Designing an antibody against a Pseudomonas acyl carrier protein

The target is an acyl carrier protein from an unclassified Pseudomonas, and the binder is an antibody Fv.

Target sequence: MDYFKSTRRNITPNSRLVEDLYIDSMSLVELVMALNESFAIELPEDEVAQWKTVRDICTSIVSCPHTMS

Starting antibody: VH: EVQLVQSGGGLVQPGRSLRLSCTASGFTSRPLMYSWVRQAPGKGLEWVGFIRNVAGVITTEYAASVKGRFTISRDDSKSIAYLQMNSLKTEDTAVYYCTRLEIRNRYWGQGTLVTVSS VL: DVVMTQSPLSLPVTPGEPASISCRSSQSLLSSFGFNRLDWYLQKPGQSPQLLIYLASKRASGVPDRFSGSGSGTDFTLKISRVEAEDVGVYYCMQMTPDSPATFGPGTKVDIK

A model of the two together, with the target as the first chain:
């Protein structure tokens, strides 16, 4: 979420990753890695492959168990 | 065990067509992107193009040297990527690799030799 | 297109000694997410390229810890802390920016001297 706020765009849960935010393959890889680090989680790749909107990302984060070491 | 297995190469005359296949197995999800990279004999690596699927949106891009002649496609239900090569030139002679982008890895197939010669 | 260069182009090594390969890009590879979009590959003789380092500094699974990557922006380095005989081959850096063709460096051939 915070990674998109440097643009002047309004980001909502309905914002579409490609059509509204222009996310490409490498940006998605980087976003997933940043989220995993920030929330101490490991987002499932099959869920990531299904993401279409910001809401989908948030849902995956909330449902993901924390990694503990 | 994850694998990318390629097929479809061979010897063809200039002006003819070939289709290369890249079959993925052992992966748990469809990829964000397949790419094709080629290596002419004794030369370095050259990107050919990609096909990506992000949020259900399919996008392709091609190197200038092949645009208009080559087409990349994918069938995610069969876990296959294709490279259709039309109007082949002798300059297209190379080993062609398929690649697959993952979050923590980049996977490469074994390579397929395409020889374009009279 | 982003132009990639490598130095040296040929690197004779003695097993057990360190080795260092430089890669430079014509444009910054640092993304807005703070990652550098640069990968390192090794192509051993007769084989497909294999990933060593992704996003400039992250080791791929199964890659020995003697391999490390560093750098940011336009200047990147691959280091091998102690070269082994199995490390011979051609090392390529590669960039992948979202709106331009992926490009590879010319390669650095690492050989036992």
């Amino acid at each position: 979420m915070d990674y998109f706020k440097s643009t002047r765009r309004n980001i909502t849960p309905n914002s579409r990753l490609v059509e509204d935010l222009y996310i490409d393959s490498m940006s998605l890889v980087e976003l997933v890695m940043a989220l995993n680090e920030s929330f101490a989680i490991e987002l499932p790749e099959d869920e990531v492959a299904q993401w279409k909107t910001v809401r989908d990302i948030c849902t995956s984060i909330v449902s993901c168990p924390h990694t503990m070491s | 065990e994850v694998q990318l297995v390629q097929s479809g190469g061979g010897l063809v005359q200039p002006g003819r067509s070939l289709r290369l296949s890249c079959t993925a197995s052992g992966f748990t999800s469809r990829p964000l992107m397949y790419s094709w990279v080629r290596q002419a004999p004794g030369k370095g690596l050259e990107w050919v193009g990609f096909i990506r699927n992000v949020a259900g949106v399919i996008t392709t891009e091609y190197a200038a040297s092949v645009k208009g002649r080559f087409t990349i496609s994918r069938d995610d239900s069969k876990s296959i990527a294709y490279l259709q090569m039309n109007s082949l030139k002798t300059e297209d002679t190379a080993v062609y690799y398929c690649t697959r982008l993952e979050i923590r890895n980049r996977y490469w197939g074994q390579g397929t030799l395409v020889t374009v010669s009279s | 297109d982003v132009v990639m260069t490598q130095s040296p182009l040929s690197l004779p090594v003695t097993p057990g000694e360190p080795a260092s390969i430089s890669c430079r890009s014509s444009q910054s590879l640092l993304s807005s997410f703070g990652f550098n979009r640069l990968d390192w590959y090794l192509q051993k003789p007769g084989q497909s390229p294999q990933l060593l380092i992704y996003l400039a500094s992250k080791r791929a699974s199964g890659v020995p810890d003697r391999f490390s990557g560093s750098g940011s922006g336009t200047d990147f380095t691959l280091k091998i802390s102690r070269v082994e005989a199995e490390d011979v081959g051609v090392y390529y850096c590669m960039q992948m920016t979202p709106d331009s063709p992926a490009t590879f460096g010319p390669g650095t051939k690492v050989d036992i001297k």

The site is largely helical, with a hydrophobic stretch from target Met26 to Met33 set among acidic residues such as Asp24, Glu30 and Glu45. Numbering is sequential along each chain, and antibody residues are marked heavy or light. Nothing here is measured: all structures and binding effects are computational predictions. Each mutant is built on and compared with the template, the best design so far.

1. What does heavy Gly56→Asp / light Phe35→Tyr do? Heavy Gly56, in CDR-H2, has no steady contact, while light Phe35, in CDR-L1, packs against target Glu30 and Met33. Result: Predicted binding is stronger, and this mutant becomes the template. Heavy Asp56 forms a salt bridge with target Lys52. Light Tyr35 keeps the ring's packing and adds hydrogen bonds to target Glu37 and the Ala34 backbone. Either change could account for the gain.

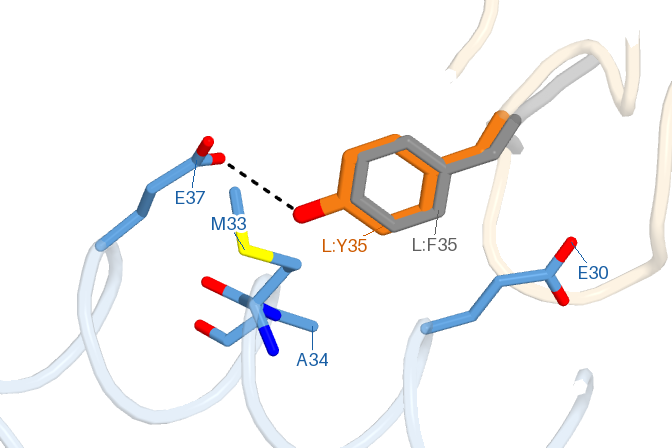
Light Phe35→Tyr beside target Glu30, Met33, Ala34 and Glu37, with the old side chain gray, the new one orange and target residues blue. Throughout, dashed lines are the polar contacts of just the one model drawn; only those that persist from model to model count as bonds in the text.

2. How does light Met96→Leu fare? This CDR-L3 methionine rests against target Met26. Result: Predicted binding is essentially unchanged, and the template stays. Leucine makes the same contact, suggesting that either hydrophobic side chain can serve.

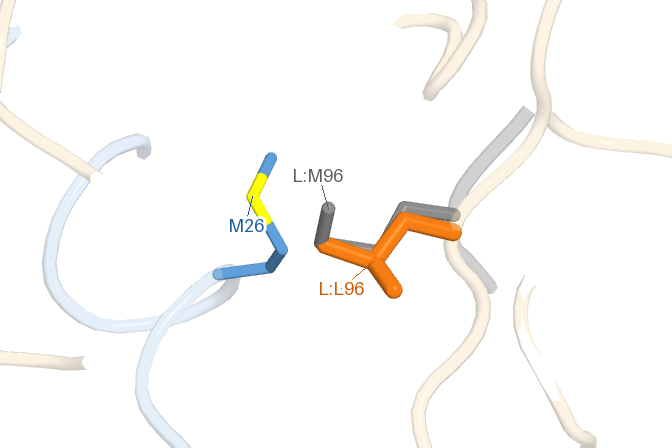
Light Met96→Leu beside target Met26.

3. What happens with heavy Arg30→Ile / light Arg37→Tyr? Heavy Arg30, in CDR-H1, hydrogen-bonds to the target Ala49 backbone. Light Arg37, in CDR-L1, packs against target Met26 and Glu30, hydrogen-bonds to Ser27 and forms a salt bridge with Glu30. Result: The pair is predicted to impair binding and is dropped. Isoleucine only grazes Ala49. Tyrosine keeps the packing and hydrogen-bonds to Glu30, but loses the salt bridge and the Ser27 bond. Both polar losses may matter.

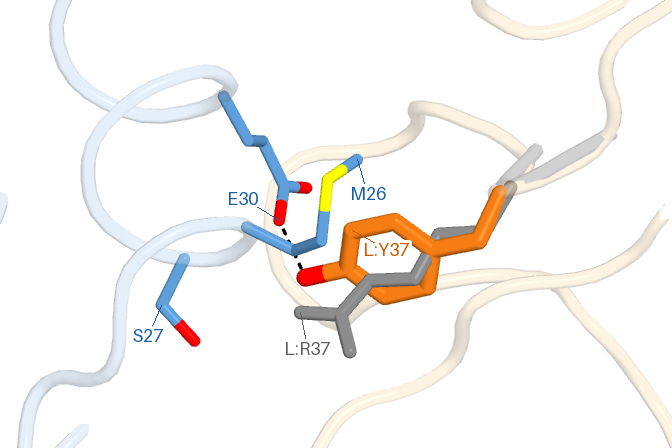
Light Arg37→Tyr beside target Met26, Ser27 and Glu30.

4. What is the effect of heavy Val54→Leu / Leu101→Ile? Heavy Val54, in CDR-H2, touches target Val18 and Ser25, and heavy Leu101, in CDR-H3, lies against Ser25, Met26 and Val29. Result: Predicted binding is much weaker, so the template stands. Heavy Leu54 keeps target Val18 and trades Ser25 for Ile23, Asp24 and Leu28, while heavy Ile101 has no steady contact. Branching nearer the backbone may keep isoleucine from filling leucine's place, though the changes are not separated.

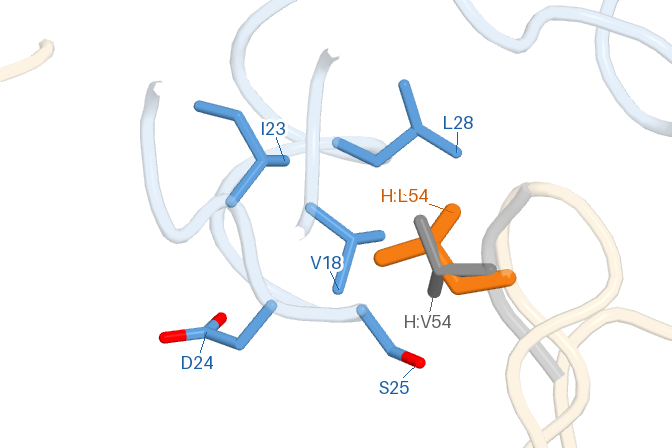
Heavy Val54→Leu beside target Val18, Ile23, Asp24, Ser25 and Leu28.

5. What follows from heavy Val57→Ile / light Phe33→Leu / light Pro98→His? Heavy Val57, in CDR-H2, touches target Val18. Light Phe33, in CDR-L1, covers Tyr3, Ser27, Glu30 and Leu31, and light Pro98, in CDR-L3, grazes Asp24. Result: The combination is predicted to boost binding and becomes the template. The longer heavy Ile57 also reaches target Glu19, light Leu33 retains Glu30 and Leu31, and light His98 still only brushes Asp24. Light Tyr35 and Lys58 lose their bonds to target Glu37. With contacts lost as well as gained, the source of the improvement is unclear.

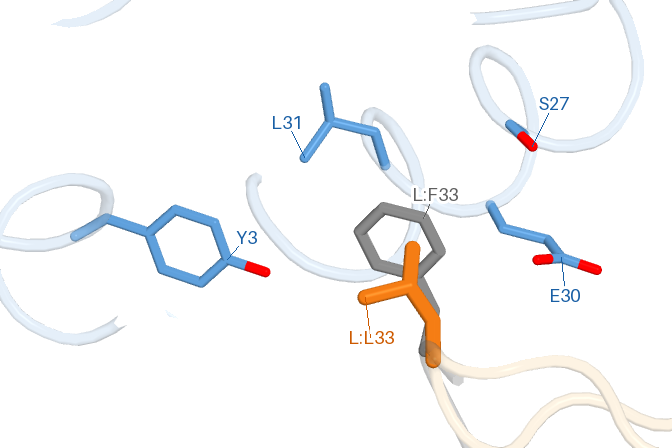
Light Phe33→Leu beside target Tyr3, Ser27, Glu30 and Leu31.

6. How does light His98→Tyr / Asp99→Phe compare? In CDR-L3, the histidine brushes target Asp24, and the aspartate sits near that same negative charge. Result: Predicted binding is about the same, and the template is kept. Light Tyr98 has no steady contact, and light Phe99 hardly reaches target Met26. Removing the like charge brings no net gain, even with a new salt bridge from heavy Arg52 to target Asp24.

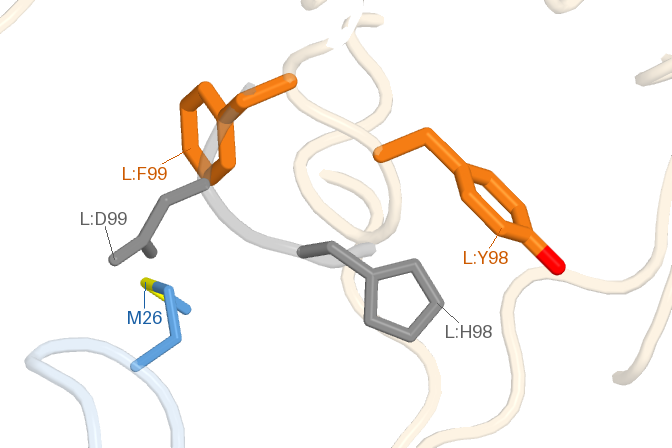
Light Asp99→Phe / His98→Tyr near target Met26, with the old binder overlaid on the new pose.

7. What does heavy Arg30→Tyr / light Asp99→Gly do? The arginine bonds to the target Ala49 backbone, and the aspartate lies near target Asp24. Result: The calculation strongly disfavors this mutant, and it is set aside. Tyrosine packs against Ala49 without the hydrogen bond, and glycine scarcely touches Asp24. Heavy Ser29 loses target Asp46, and heavy Arg52 and Val54 lose Ser25. These losses may outweigh a new salt bridge from light Arg37 to target Asp24.

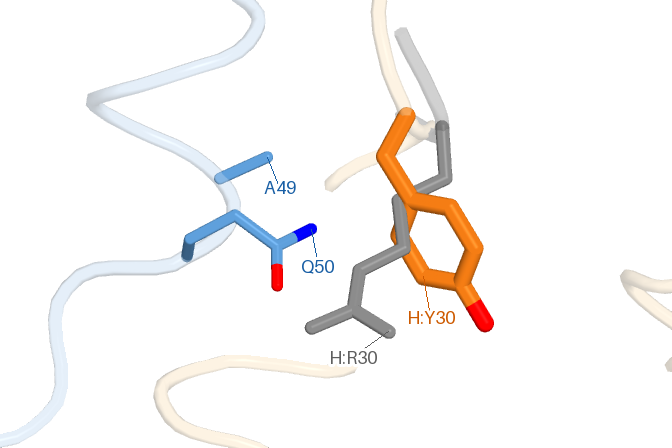
Heavy Arg30→Tyr beside target Ala49 and Gln50.

8. What happens with light Tyr35→Phe alone? In this template, the tyrosine packs against target Glu30 and Met33 and hydrogen-bonds to the Ala34 backbone. Result: Predicted binding holds about level, so tyrosine stays. Phenylalanine packs against Glu30 and Ala34 with no hydrogen bond. The hydroxyl seems dispensable here, which hints that heavy Asp56 drives the gain in mutant 1, although the template has since changed.

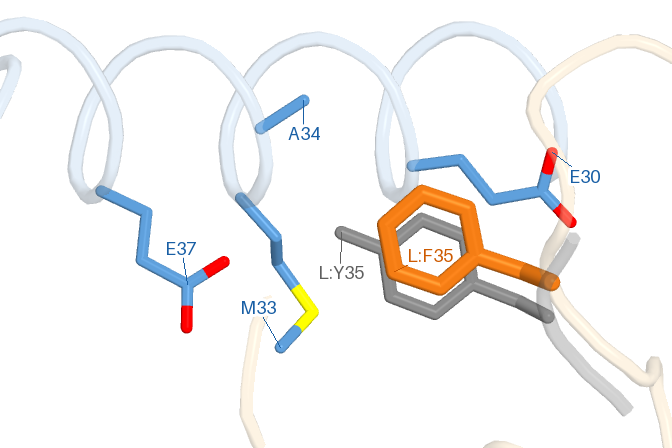
Light Tyr35→Phe beside target Glu30, Met33, Ala34 and Glu37.

9. How does heavy Leu32→Tyr / heavy Ile103→Met / light Tyr35→Phe fare? Heavy Leu32, in CDR-H1, touches target Ser25 and Leu28, and heavy Ile103, in CDR-H3, touches Val29, Val32 and Glu45. Light Tyr35 meets Glu30, Met33 and the Ala34 backbone. Result: The set is predicted to diminish binding greatly and is discarded. Heavy Tyr32 trades target Ser25 for Val48, heavy Met103 keeps isoleucine's partners, and light Phe35 loses the backbone bond. Heavy Ser29 and Arg52 also lose contacts. Since the light change is neutral alone, the heavy changes are the likelier cause, perhaps through tyrosine's bulk.

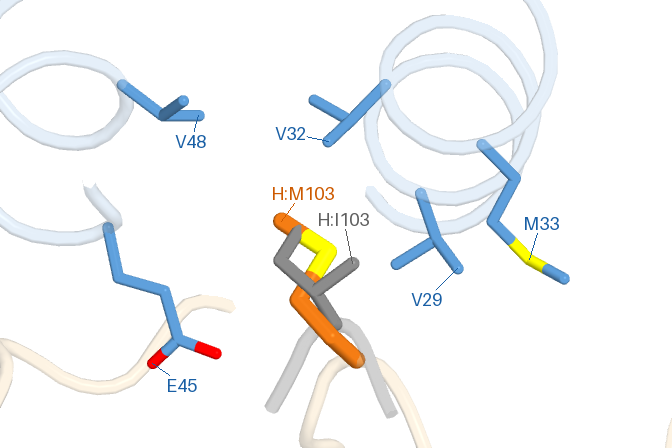
Heavy Ile103→Met beside target Val29, Val32, Met33, Glu45 and Val48.

10. What is the effect of heavy Asp56→Gly / Ile57→Val / Arg104→Gly? The aspartate forms a salt bridge with target Lys52, the isoleucine touches Val18 and Glu19, and the CDR-H3 arginine forms a salt bridge with Glu42. Result: Predicted binding is far weaker, and the template remains. Neither glycine holds a steady contact, and valine reaches only Val18. The lost charge pairs are a plausible cause, but their separate shares are unknown.

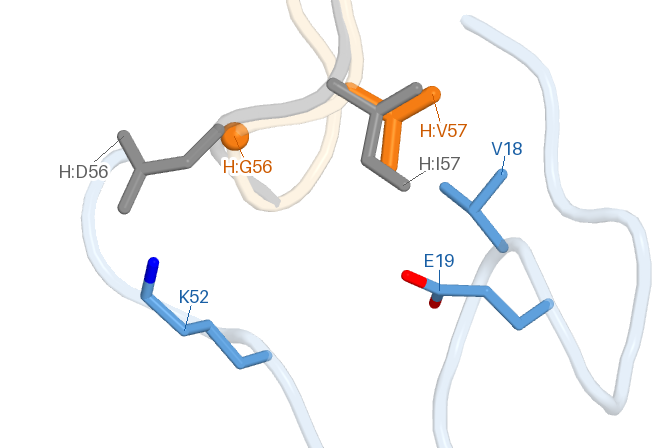
Heavy Ile57→Val / Asp56→Gly beside target Val18, Glu19 and Lys52.

11. What follows from heavy Arg52→Tyr / light Leu33→Pro / light His98→Ile? Heavy Arg52, in CDR-H2, packs against target Asp24 and Ser25. Light Leu33 touches Glu30 and Leu31, and light His98 brushes Asp24. Result: The calculation disfavors the mutant, which is not kept. Tyrosine retains arginine's partners, and isoleucine packs against Asp24 and Met26. Proline leaves Glu30 and Leu31 for Tyr3, and light Lys58 regains target Glu37 as light Leu55 loses Met33. Poorer packing along this helix may be responsible.

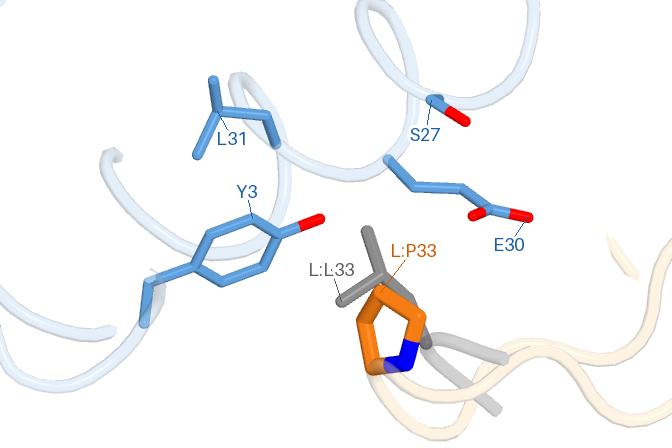
Light Leu33→Pro beside target Tyr3, Ser27, Glu30 and Leu31.

12. What does heavy Arg30→Tyr do by itself? The arginine hydrogen-bonds to the target Ala49 backbone. Result: It is predicted to impair binding, so arginine stays. The ring packs against Ala49, and heavy Ser29 again loses target Asp46. Packing apparently cannot replace the hydrogen bond. The larger drop in mutant 7 suggests that light Asp99→Gly adds a cost there.

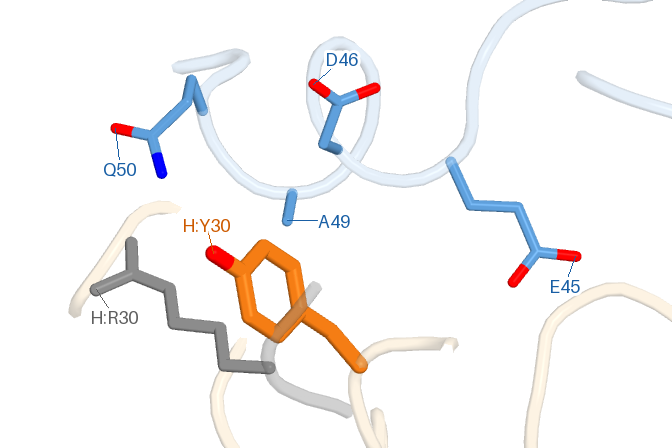
Heavy Arg30→Tyr beside target Glu45, Asp46, Ala49 and Gln50.

13. How does heavy Thr28→Glu / Ser29→Arg compare? In CDR-H1, the threonine grazes target Asp46 and the serine packs against it. Result: Predicted binding is weaker, and both changes are dropped. Glutamate makes no steady contact, while arginine keeps Asp46 and gains a salt bridge with target Glu45. The contacts do not readily explain the decline, though adding glutamate near an acidic patch could contribute.

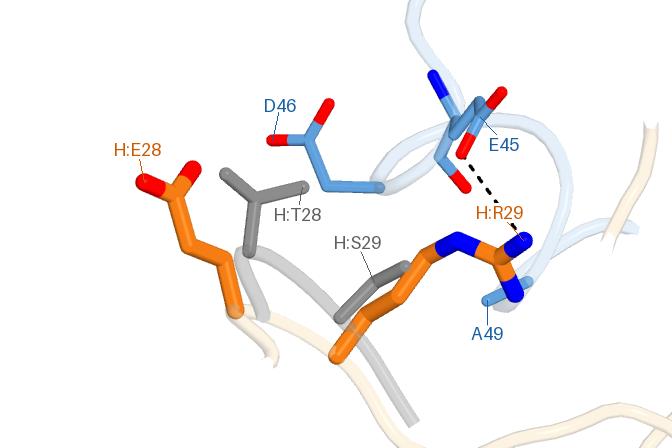
Heavy Ser29→Arg / Thr28→Glu beside target Glu45, Asp46 and Ala49.

14. What happens with heavy Arg52→Glu? The arginine packs against target Asp24 and Ser25. Result: The change is predicted to improve binding, and this mutant becomes the template. Glutamate gives up Asp24 but hydrogen-bonds to both the side chain and backbone of Ser25. This serine lies at the start of a helix, where exposed backbone NH groups suit a carboxylate, which may explain why an acid helps so near Asp24.

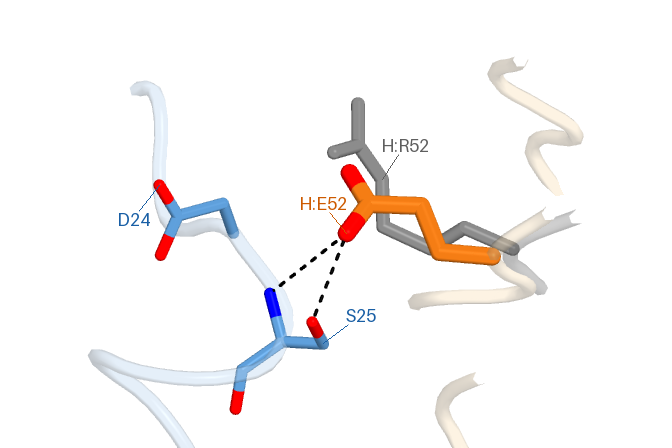
Heavy Arg52→Glu beside target Asp24 and Ser25.

15. What is the effect of heavy Arg30→Ile / light Tyr54→Gly? The arginine bonds to the target Ala49 backbone, and the framework tyrosine packs against target Met33. Result: The pair is predicted to diminish binding, leaving the template in place. Isoleucine only skims Ala49, and glycine has no steady contact. Both the lost hydrogen bond and the lost aromatic packing could contribute.

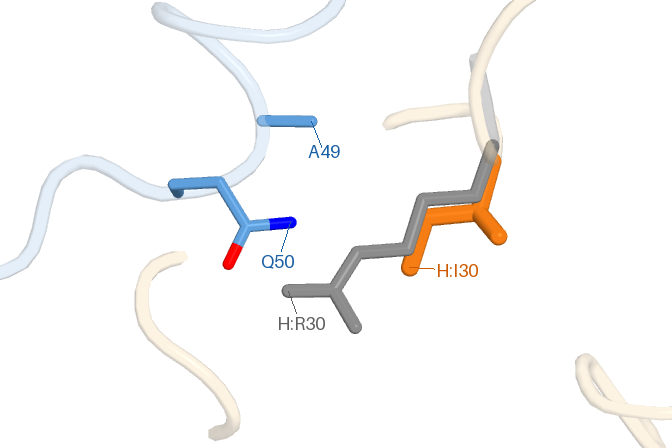
Heavy Arg30→Ile beside target Ala49 and Gln50.

The best design overall is mutant 14, carrying heavy Arg52→Glu / Gly56→Asp / Val57→Ile and light Phe33→Leu / Phe35→Tyr / Pro98→His. Its predicted binding is much stronger than the starting antibody's, and its interface is modelled with confidence.

Final antibody: VH: EVQLVQSGGGLVQPGRSLRLSCTASGFTSRPLMYSWVRQAPGKGLEWVGFIENVADIITTEYAASVKGRFTISRDDSKSIAYLQMNSLKTEDTAVYYCTRLEIRNRYWGQGTLVTVSS VL: DVVMTQSPLSLPVTPGEPASISCRSSQSLLSSLGYNRLDWYLQKPGQSPQLLIYLASKRASGVPDRFSGSGSGTDFTLKISRVEAEDVGVYYCMQMTHDSPATFGPGTKVDIK

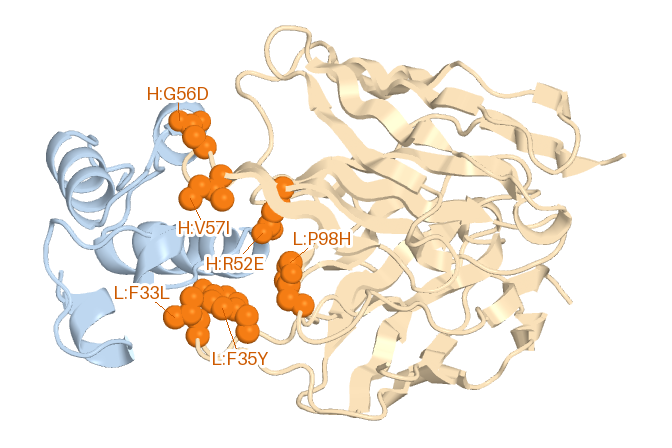
The final complex, with the target pale blue, the binder pale orange and side chains that differ from the start as orange spheres.

What does this target want from a binder? The predictions favor hydrophobic packing along its central helix: heavy Leu32 on target Leu28, heavy Leu101 and Ile103 on Val29, light methionine or leucine at 96 on Met26, and light Tyr54 on Met33. Light Leu33 and either tyrosine or phenylalanine at light 35 cover target Glu30, while heavy Val54 and Ile57 cover Val18.

Around this core, the predictions favor well-placed polar groups. Single changes support heavy Glu52 at target Ser25 and heavy Arg30 at the Ala49 backbone. Evidence from combined changes supports salt bridges from heavy Asp56 to target Lys52, heavy Arg104 to Glu42 and light Arg37 to Glu30.

The calculations argue against replacing heavy Arg30 with tyrosine or isoleucine and, less certainly, against tyrosine at heavy 32, isoleucine at heavy 101, proline at light 33, and glycine at light 99 or in place of a contacting side chain. Although the site is acidic, adding positive charge or removing negative charge does not reliably improve predicted binding.